User: The target is an inhibitor I9 domain-containing protein from Mucoromycotina.

Target sequence: MSSSYIVTFKKGTPQEIIDAEAKKVEETGATITHRYNSAIHGYAVSVPDSIVSSLSLANEHVDGVEADGEVSTLGQSLLQ

Starting antibody Fv, numbered sequentially along each chain: VH: EVQLVESGGVLVKPGGSLKLSCAASGFLFYDSKLSWVRQTPEKRLEWVATIAVGGLGTYYTDDVKGRFTVSRDNARNNLFLQMSHLRSEDTGIYYCSRPGRYLMFIFWGRGTTLTVSS VL: DIQMTQSPTSLSVSVGETVTITCRISENIDNELAWYQQKEGKSPQLLVYAASNLADGVPSRFSGSGSGTQYSLKINSLQSEDFGNYYCQHEGNDTLTFGGGTKVEIK

Predicted starting complex, target first:
């Protein structure tokens, strides 16, 4: 079983840092399912239940982490 | 279901100290930034403090710097506001909130009332 | 620091009237503006996010508009349950900023 999350970064965070963080997350066994690089910067990630307790999605550059199912229809369109 | 429940507001004399608490449930607490917002008797809303995801930074409005400290207990899903050197202008209803940007709706607690008066 | 100027400070209106509340911001905020309604004895409740999007369950008589440095909340055909206080709000990276509020009361 896996759970999906949306990780958003603070305004002004360099794309290089976002890309490096996504790579670290993938190296733990999670899967980046989408990348947001328009009005909102971040990514969607699928996290297997087997690693969820050992994976940290938060860091000093992260604005927030949200469960994918909490995003409204309009919020989904803004994440293009 | 998301819930934010503030507590600890009482009558305090000027110069006094007080700690407010906010019990949170129903969301990814560690992964959420959290804020304290107060409402004055004149009904103005004023941001007080923010604690970043995981407690990785604290931010304050200028008026409270050096007097207030925001903290979180991630194991128990509690947010705190330690206040000292209280002034009459600190009187108000204190809300904890989980501010959202584009992806999630913003949650507010029910508030706890602090009165700073002689 | 972002400054937000909300006008008018108060309105005295009748049911059925149309109300417009304006929020002016000292810098361009790229539509990162929300509107809240607060009824007596309650916490603020979200009406509009991202300048123009209605929150779930908000009646269609409410609408948000604007861009850049000026935004508006419009209430068409105001109902008795719409009386209360209204606030605009902007969220920066680590800060929140609020307008001064608008009291909408029965004439």
């Amino acid at each position: 079983m896996s759970s999906s999350y949306i990780v958003t970064f603070k305004k002004g965070t360099p794309q290089e840092i976002i890309d490096a963080e996504a790579k670290k997350v993938e190296e733990t066994g999670a899967t980046i399912t989408h990348r947001y690089n328009s009005a909102i910067h971040g990514y969607a990630v699928s996290v297997p239940d087997s690693i969820v307790s050992s994976l940290s999605l938060a860091n000093e550059h992260v604005d927030g982490v949200e469960a994918d199912g909490e995003v409204s229809t309009l919020g989904q369109s803004l994440l293009q | 279901e998301v819930q934010l429940v503030e507590s600890g507001g009482v009558l305090v004399k000027p110069g006094g100290s007080l700690k407010l608490s906010c019990a949170a449930s129903g969301f990814l607490f560690y992964d959420s930034k959290l804020s304290w917002v107060r409402q004055t008797p004149e009904k103005r809303l004023e941001w007080v403090a923010t604690i970043a995801v995981g407690g990785l930074g604290t931010y304050y409005t200028d008026d409270v710097k050096g007097r207030f400290t925001v903290s979180r207990d991630n194991a128990r899903n509690n947010l705190f506001l330690q206040m000292s050197h209280l002034r009459s202008e600190d009187t108000g209803i204190y809300y904890c909130s989980r501010p959202g940007r584009y992806l999630m709706f913003i949650f507010w607690g029910r508030g706890t009332t602090l009165t700073v008066s002689s | 620091d972002i400054q937000m100027t909300q006008s008018p400070t108060s309105l005295s209106v009748s049911v059925g009237e149309t109300v417009t509340i304006t929020c002016r911001i000292s810098e361009n905020i790229d539509n990162e503006l929300a509107w809240y309604q607060q009824k007596e004895g309650k916490s603020p409740q979200l009406l509009v996010y991202a300048a123009s999007n209605l929150a779930d369950g908000v009646p269609s008589r409410f609408s948000g508009s604007g861009s850049g440095t000026q935004y508006s909340l419009k209430i068409n055909s105001l109902q008795s349950e719409d009386f209360g206080n209204y606030y605009c709000q902007h969220e920066g990276n680590d800060t929140l900023t609020f307008g001064g509020g608008t009291k909408v009361e029965i004439k």

Advisor: All structures and binding effects here are computed from a model of the interface, not measured.

User: What does heavy Y102V/M104L do?

Advisor: In CDR-H3, Tyr102 packs against target Ile40 and Leu78, and Met104 against target Glu66. Predicted affinity decreases, so the start remains the running best. The variant has no reliable pose, leaving the cause open.

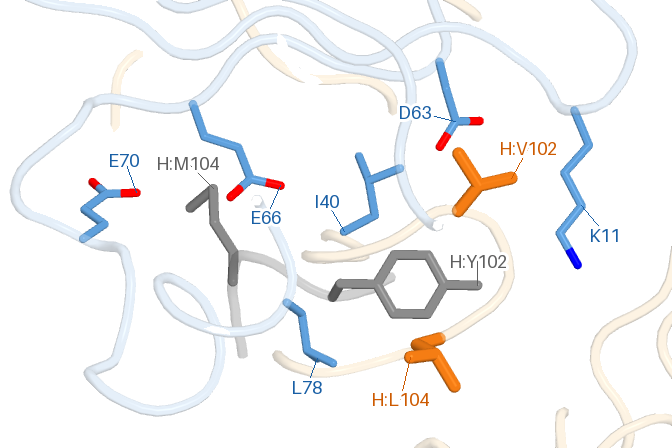
Heavy Y102V/M104L overlaid on the earlier pose near target Ile40, Glu66 and Leu78, with old side chains gray, new ones orange and target residues blue. Dashes in these pictures mark polar contacts in a single prediction; the text goes by what most predictions agree on, which may be fewer bonds.

User: And heavy Y102K/L103F?

Advisor: Next to Tyr102, Leu103 touches target Ile6, Thr8, Glu66 and Leu79. The pair is predicted to be very damaging. No dependable pose emerges, but a charge and a bulkier ring may fit this partly hydrophobic patch poorly.

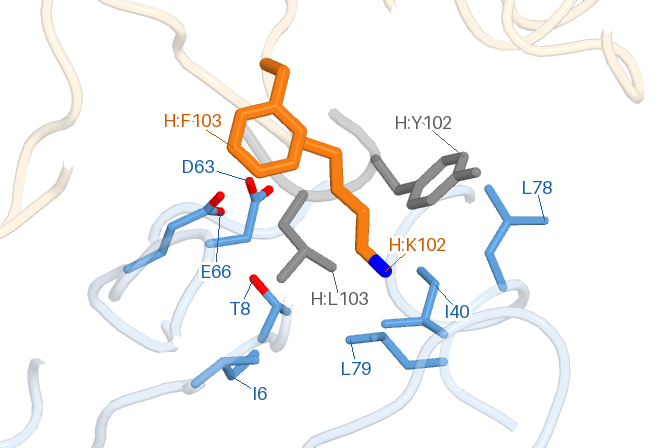
Heavy Y102K/L103F overlaid on the earlier pose near target Ile6, Thr8 and Ile40.

User: What about heavy D31V/R101H?

Advisor: Asp31 in CDR-H1 shares a backbone hydrogen bond with target Val65. Arg101 in CDR-H3 forms a salt bridge with target Asp63 but sits near target Lys11. Predicted binding is essentially unchanged, and the start stays. Val31 and His101 merely pack on Val65 and Asp63, so relief from repulsion may offset the lost bonds.

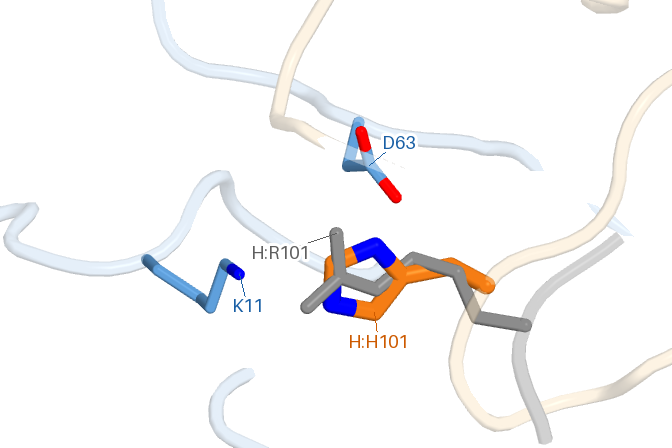
Heavy R101H beside target Lys11 and Asp63.

User: How does heavy L56F with light N93S fare?

Advisor: Leu56 in CDR-H2 rests on target Asn59. Asn93 in CDR-L3 touches target Lys10 and Lys11, hydrogen-bonding to the latter's backbone. Predicted binding is reduced. The pose is uncertain, though serine may be too short for that bond.

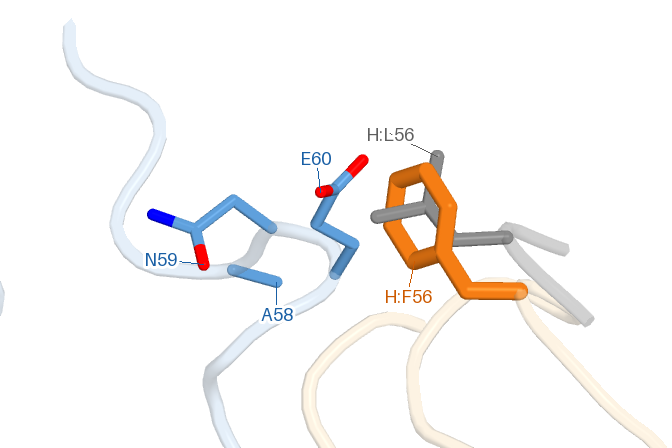
Heavy L56F near target Ala58, Asn59 and Glu60.

User: Next is heavy D31Y/G100R with light N93D.

Advisor: Asp31 meets target Val65, Asn93 meets the two target lysines, and Gly100 in CDR-H3 has no steady partner. Predicted affinity increases, making this the running best. In a shifted pose, Tyr31 keeps the Val65 bond, hydrogen-bonds to target Leu57's backbone and packs on target Leu57, Ala58, Val65 and Leu78. Arg100 pairs with target Glu66 and hydrogen-bonds to target Thr8, while Asp93 retains the old contacts. Added packing and complementary charges probably contribute together.

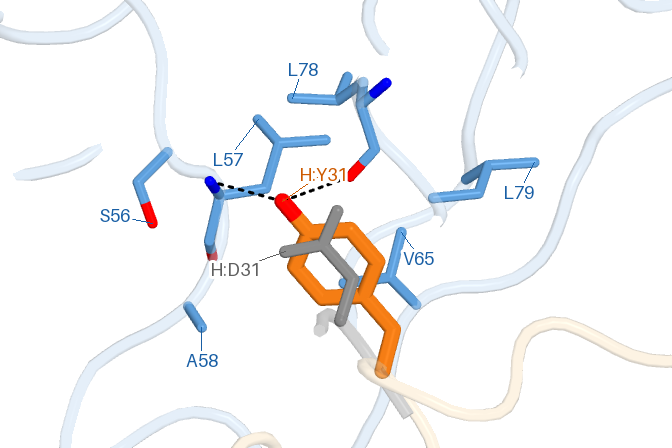
Heavy D31Y among target Leu57, Ala58, Val65 and Leu78.

User: What of heavy F27V/Y59R with light D30N?

Advisor: Phe27 in CDR-H1 has no steady contact, Tyr59 in CDR-H2 grazes target Lys10, and Asp30 in CDR-L1 grazes target Lys11. The set is predicted to be damaging. None of the replacements engages the target, the pose shifts, and heavy Tyr31 and light Asp93 lose their bonds to target Val65 and Lys11. More positive charge near lysines may contribute.

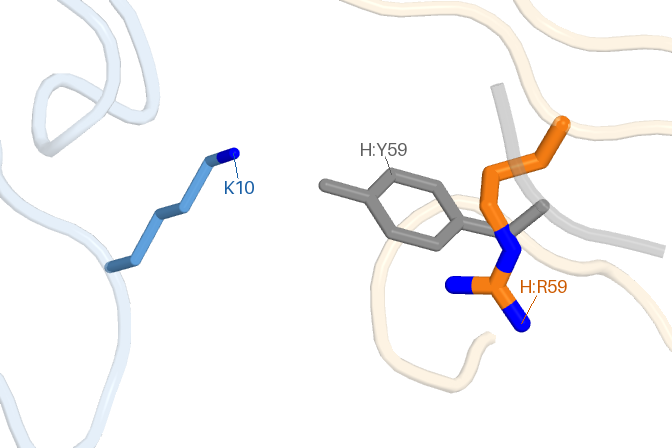
Heavy Y59R near target Lys10.

User: And heavy R101F/Y102V?

Advisor: Arg101 now lies against target Lys11, and Tyr102 against target Ala39 and Ile40. This pair is predicted to be advantageous and becomes the running best. The pose shifts, with Phe101 covering target Asp63, Gly64 and Glu66, and Val102 touching target Ile6 and Ile40. The backbones of heavy residues 102 to 104 all hydrogen-bond to Glu66, suggesting a better seated loop. Y102V also appeared in round one, so context evidently matters.

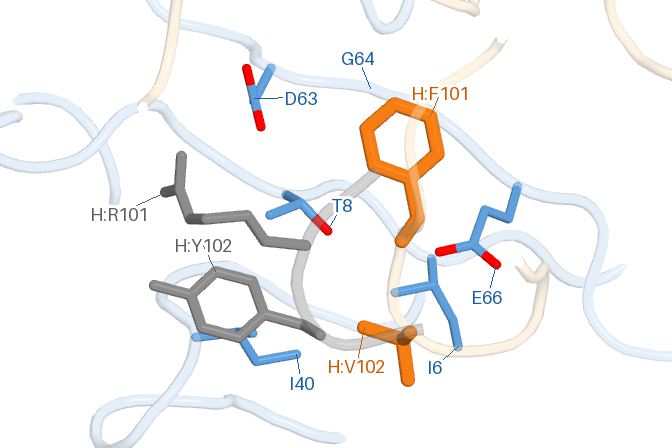
Heavy R101F/Y102V, with the old binder overlaid on the new pose, near target Ile6, Ile40, Asp63 and Glu66.

User: What happens with heavy F101R/M104L and light T95S?

Advisor: Phe101 spans target Asp63, Gly64 and Glu66, Met104 contacts Glu66, and Thr95 in CDR-L3 has no steady partner. Predicted affinity decreases. Arg101 forms a salt bridge with Asp63 but loses Gly64, and Leu104 keeps the old contacts. The bridge may not repay the lost ring packing.

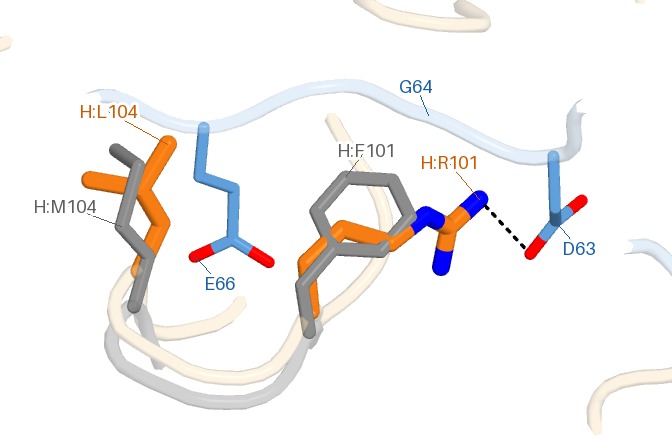
Heavy F101R/M104L beside target Asp63, Gly64 and Glu66.

User: How about heavy Y31F/V102I with light E32R?

Advisor: Tyr31 bonds to target Leu57's backbone, Val102 touches target Ile6, Ile40 and Glu66, and Glu32 in CDR-L1 pairs with target Lys11. Predicted binding is sharply reduced. The pose moves, Phe31 lacks the hydroxyl for the Leu57 bond, and Ile102 keeps only Ile40. Arg32 puts a like charge beside Lys11, plausibly compounding those losses.

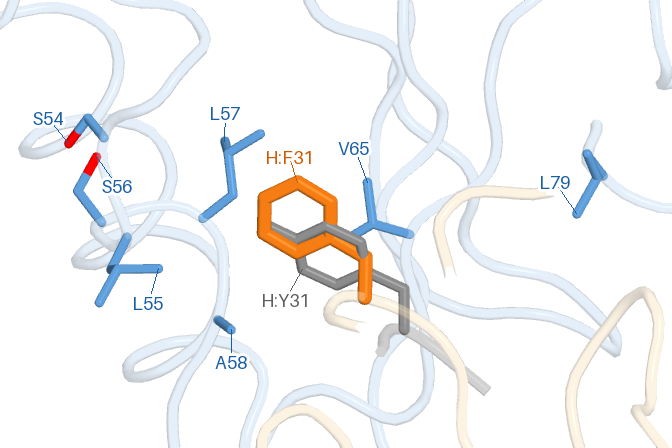
Heavy Y31F near target Leu57, Ala58 and Val65.

User: And heavy L28I/Y30D/Y59R?

Advisor: In CDR-H1, Leu28 packs on target Tyr5, Glu66 and Ala67, and Tyr30 brushes target Ala58 and Leu79. Tyr59 now hydrogen-bonds to target Lys10. Predicted affinity decreases steeply. With no trustworthy pose, one can only suspect that aspartate is unwelcome beside nonpolar residues.

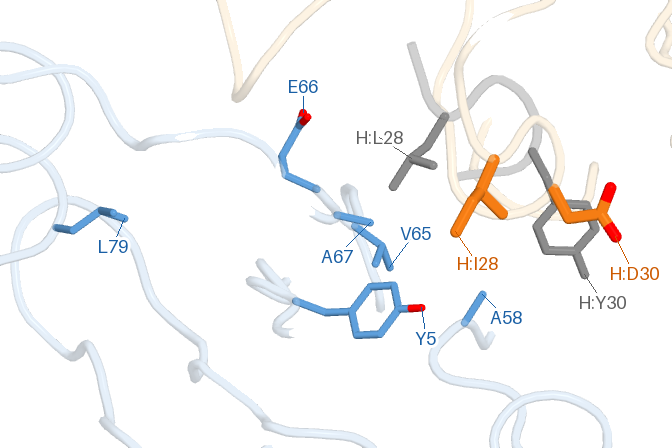
Heavy L28I/Y30D near target Tyr5, Ala58, Ala67 and Leu79.

User: What does heavy Y30R/Y31P/F101G do?

Advisor: Tyr30 is peripheral, Tyr31 bonds to target Leu57 and Val65, and Phe101 covers the stretch around target Gly64. The trio is predicted to be severely damaging. No pose is convincing, but losing three rings, with a proline that cannot donate a backbone hydrogen bond, could explain it.

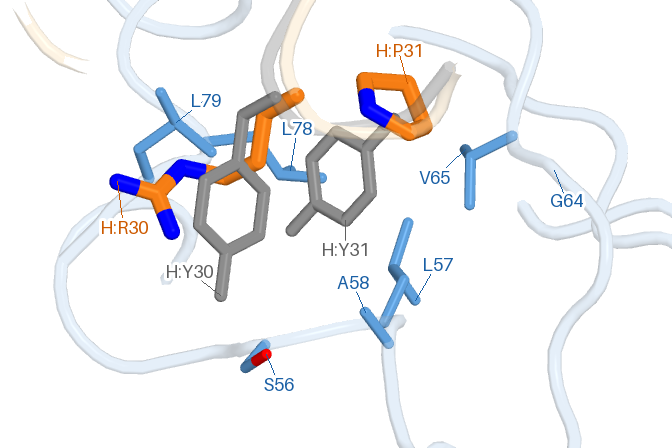
Heavy Y30R/Y31P overlaid on the earlier pose near target Leu57, Ala58 and Val65.

User: Next, heavy K33R with light D94E?

Advisor: Lys33 in CDR-H1 forms a salt bridge with target Asp63. Asp94 in CDR-L3, also near Asp63, forms one with target Lys10. Predicted binding is greatly reduced, and the pose becomes unreliable. Both charges are preserved, so the longer side chains may upset a tight geometry.

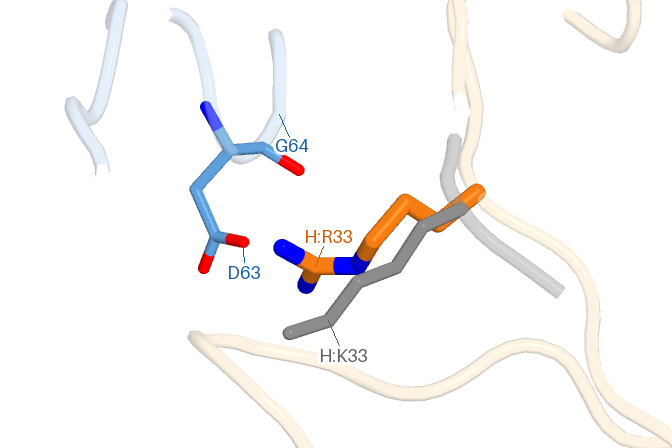
Heavy K33R overlaid on the earlier pose near target Asp63 and Gly64.

User: What about heavy Y59R/F101S/V102Q?

Advisor: Tyr59 bonds to target Lys10, Phe101 lies over target Asp63, Gly64 and Glu66, and Val102 packs on target Ile6 and Ile40. The set is predicted to be tolerated, without replacing the running best. Arg59 disengages and Ser101 makes only faint contact, but Gln102 hydrogen-bonds to Asp63 and target Phe9's backbone. These bonds may balance the losses, which include heavy Lys33's salt bridge.

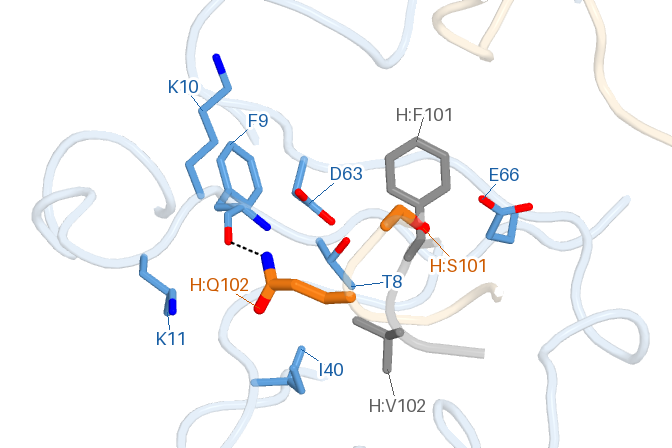
Heavy F101S/V102Q, with the old binder overlaid on the new pose, near target Phe9, Ile40 and Asp63.

User: And heavy L28W/Y31F?

Advisor: Leu28 touches target Tyr5, Glu66 and Ala67, and Tyr31 reaches target Leu57. Predicted affinity decreases substantially. Trp28 trades Glu66 for target Val71, and Phe31 loses Leu57 altogether. Both Y31F variants lack that hydrogen bond, which suggests the hydroxyl matters, though neither isolates it.

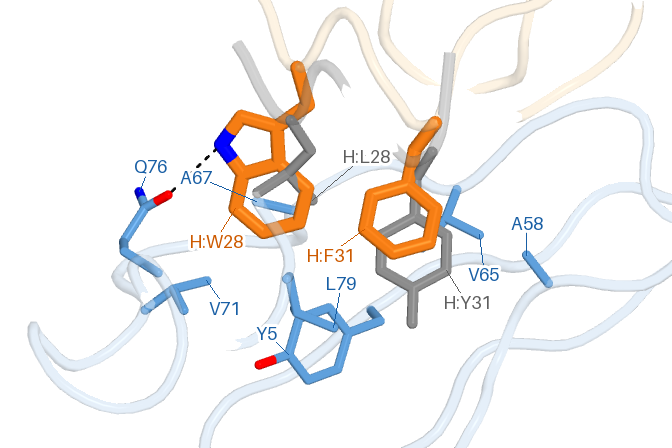
Heavy L28W/Y31F near target Tyr5, Ala58, Val65 and Val71.

User: How does heavy P99L/F105A with light E91M fare?

Advisor: Pro99 and Phe105 in CDR-H3 and Glu91 in CDR-L3 all lack steady target contacts. Predicted binding is improved, giving a new running best. Only Met91 even grazes the target, at Lys11, so direct contacts explain little. The loops may settle differently, since heavy Arg98 gains a salt bridge with target Glu66 and heavy Val53 reaches target Ala58, while heavy Phe101 and Val102 shed some packing.

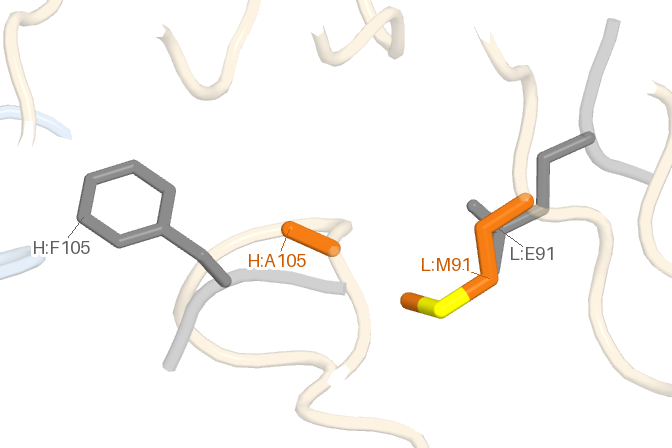
Light E91M and heavy F105A, with no target residue close enough to draw.

User: What of heavy R100Y/F101Y?

Advisor: Arg100 pairs with target Glu66 and bonds to target Glu70's backbone, and Phe101 now packs on target Thr8 and Asp63. The changes are predicted to be damaging. Tyr101 keeps that packing, but Tyr100 touches only target Val71, and heavy Arg98 also loses Glu66. Weaker charge pairing is the likely cost.

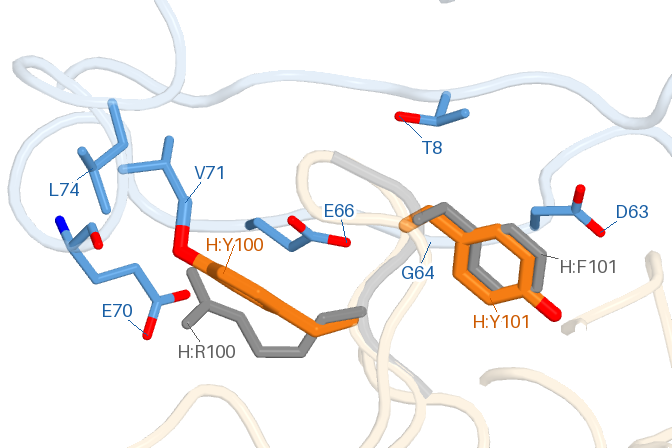
Heavy R100Y/F101Y near target Thr8, Asp63, Glu66 and Val71.

User: And heavy L28G/F101W with light Y49R?

Advisor: Leu28 rests on target Tyr5, Glu66 and Ala67, and Phe101 on target Thr8 and Asp63. Framework Tyr49 packs on target Leu74, Gly75 and Leu78 and bonds to Gly75's backbone. Predicted affinity decreases markedly. In the shifted pose Trp101 adds contacts, but Gly28 and Arg49 are nearly or wholly disengaged, probably sacrificing two packing sites.

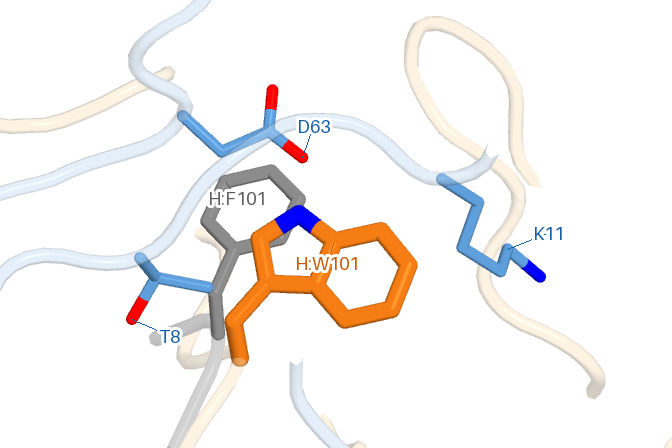
Heavy F101W beside target Thr8, Lys11 and Asp63.

User: What about heavy V53L/R100M/F101R?

Advisor: Val53 in CDR-H2 touches target Ala58, Arg100 holds target Glu66 and Glu70, and Phe101 meets target Thr8 and Asp63. Predicted binding is reduced. Leu53 moves onto target Val62, Asp63 and Gly64, and Arg101 pairs with Asp63, but Met100 only skims Glu66. Losing Arg100's salt bridge again seems costly.

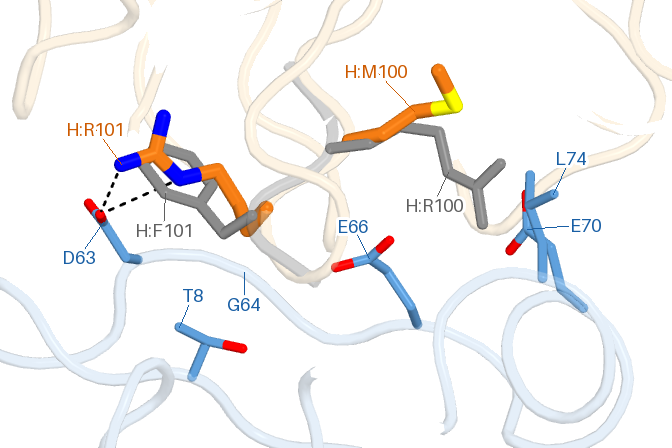
Heavy R100M/F101R near target Thr8, Asp63, Glu66 and Glu70.

User: Which design is best overall?

Advisor: The one from round fifteen, carrying heavy D31Y/P99L/G100R/R101F/Y102V/F105A and light E91M/N93D. Its predicted binding is greatly improved over the start, with a confidently modelled interface.

Its sequence: VH: EVQLVESGGVLVKPGGSLKLSCAASGFLFYYSKLSWVRQTPEKRLEWVATIAVGGLGTYYTDDVKGRFTVSRDNARNNLFLQMSHLRSEDTGIYYCSRLRFVLMAIFWGRGTTLTVSS VL: DIQMTQSPTSLSVSVGETVTITCRISENIDNELAWYQQKEGKSPQLLVYAASNLADGVPSRFSGSGSGTQYSLKINSLQSEDFGNYYCQHMGDDTLTFGGGTKVEIK

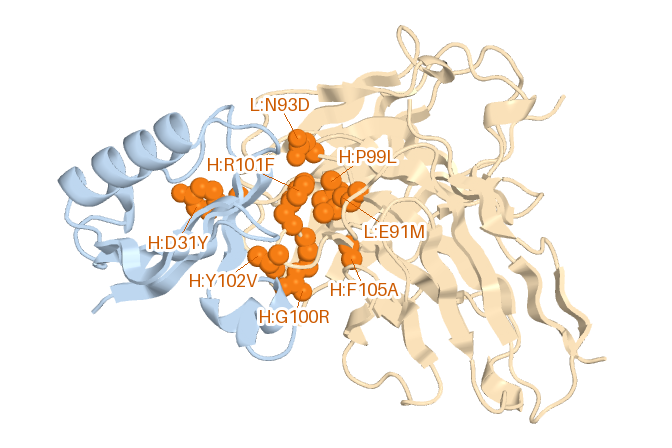
The final complex, with the target pale blue, the binder pale orange and side chains that differ from the start as orange spheres.

User: What does this target want from a binder?

Advisor: The predictions favor matched charges: heavy Arg98 and Arg100 toward target Glu66 and Glu70, heavy Lys33 toward target Asp63, and acidic light residues 32, 93 and 94 toward target Lys10 and Lys11.

They also favor tyrosine at heavy 31, bonding to the target's Leu57 and Val65 backbones, and at light 49, against target Leu74 and Leu78. Heavy Leu28 suits target Tyr5 and Ala67. Heavy Phe101 and Val102 work together over target Thr8, Asp63 and Ile6, although serine with glutamine is tolerated there.

They disfavor removing the hydroxyl at heavy 31 or the charge at heavy 100, making light 32 positive, lengthening heavy 33 and light 94 together, and stripping the packing at heavy 28 and light 49. Every round combines changes, so each single-position preference is an inference.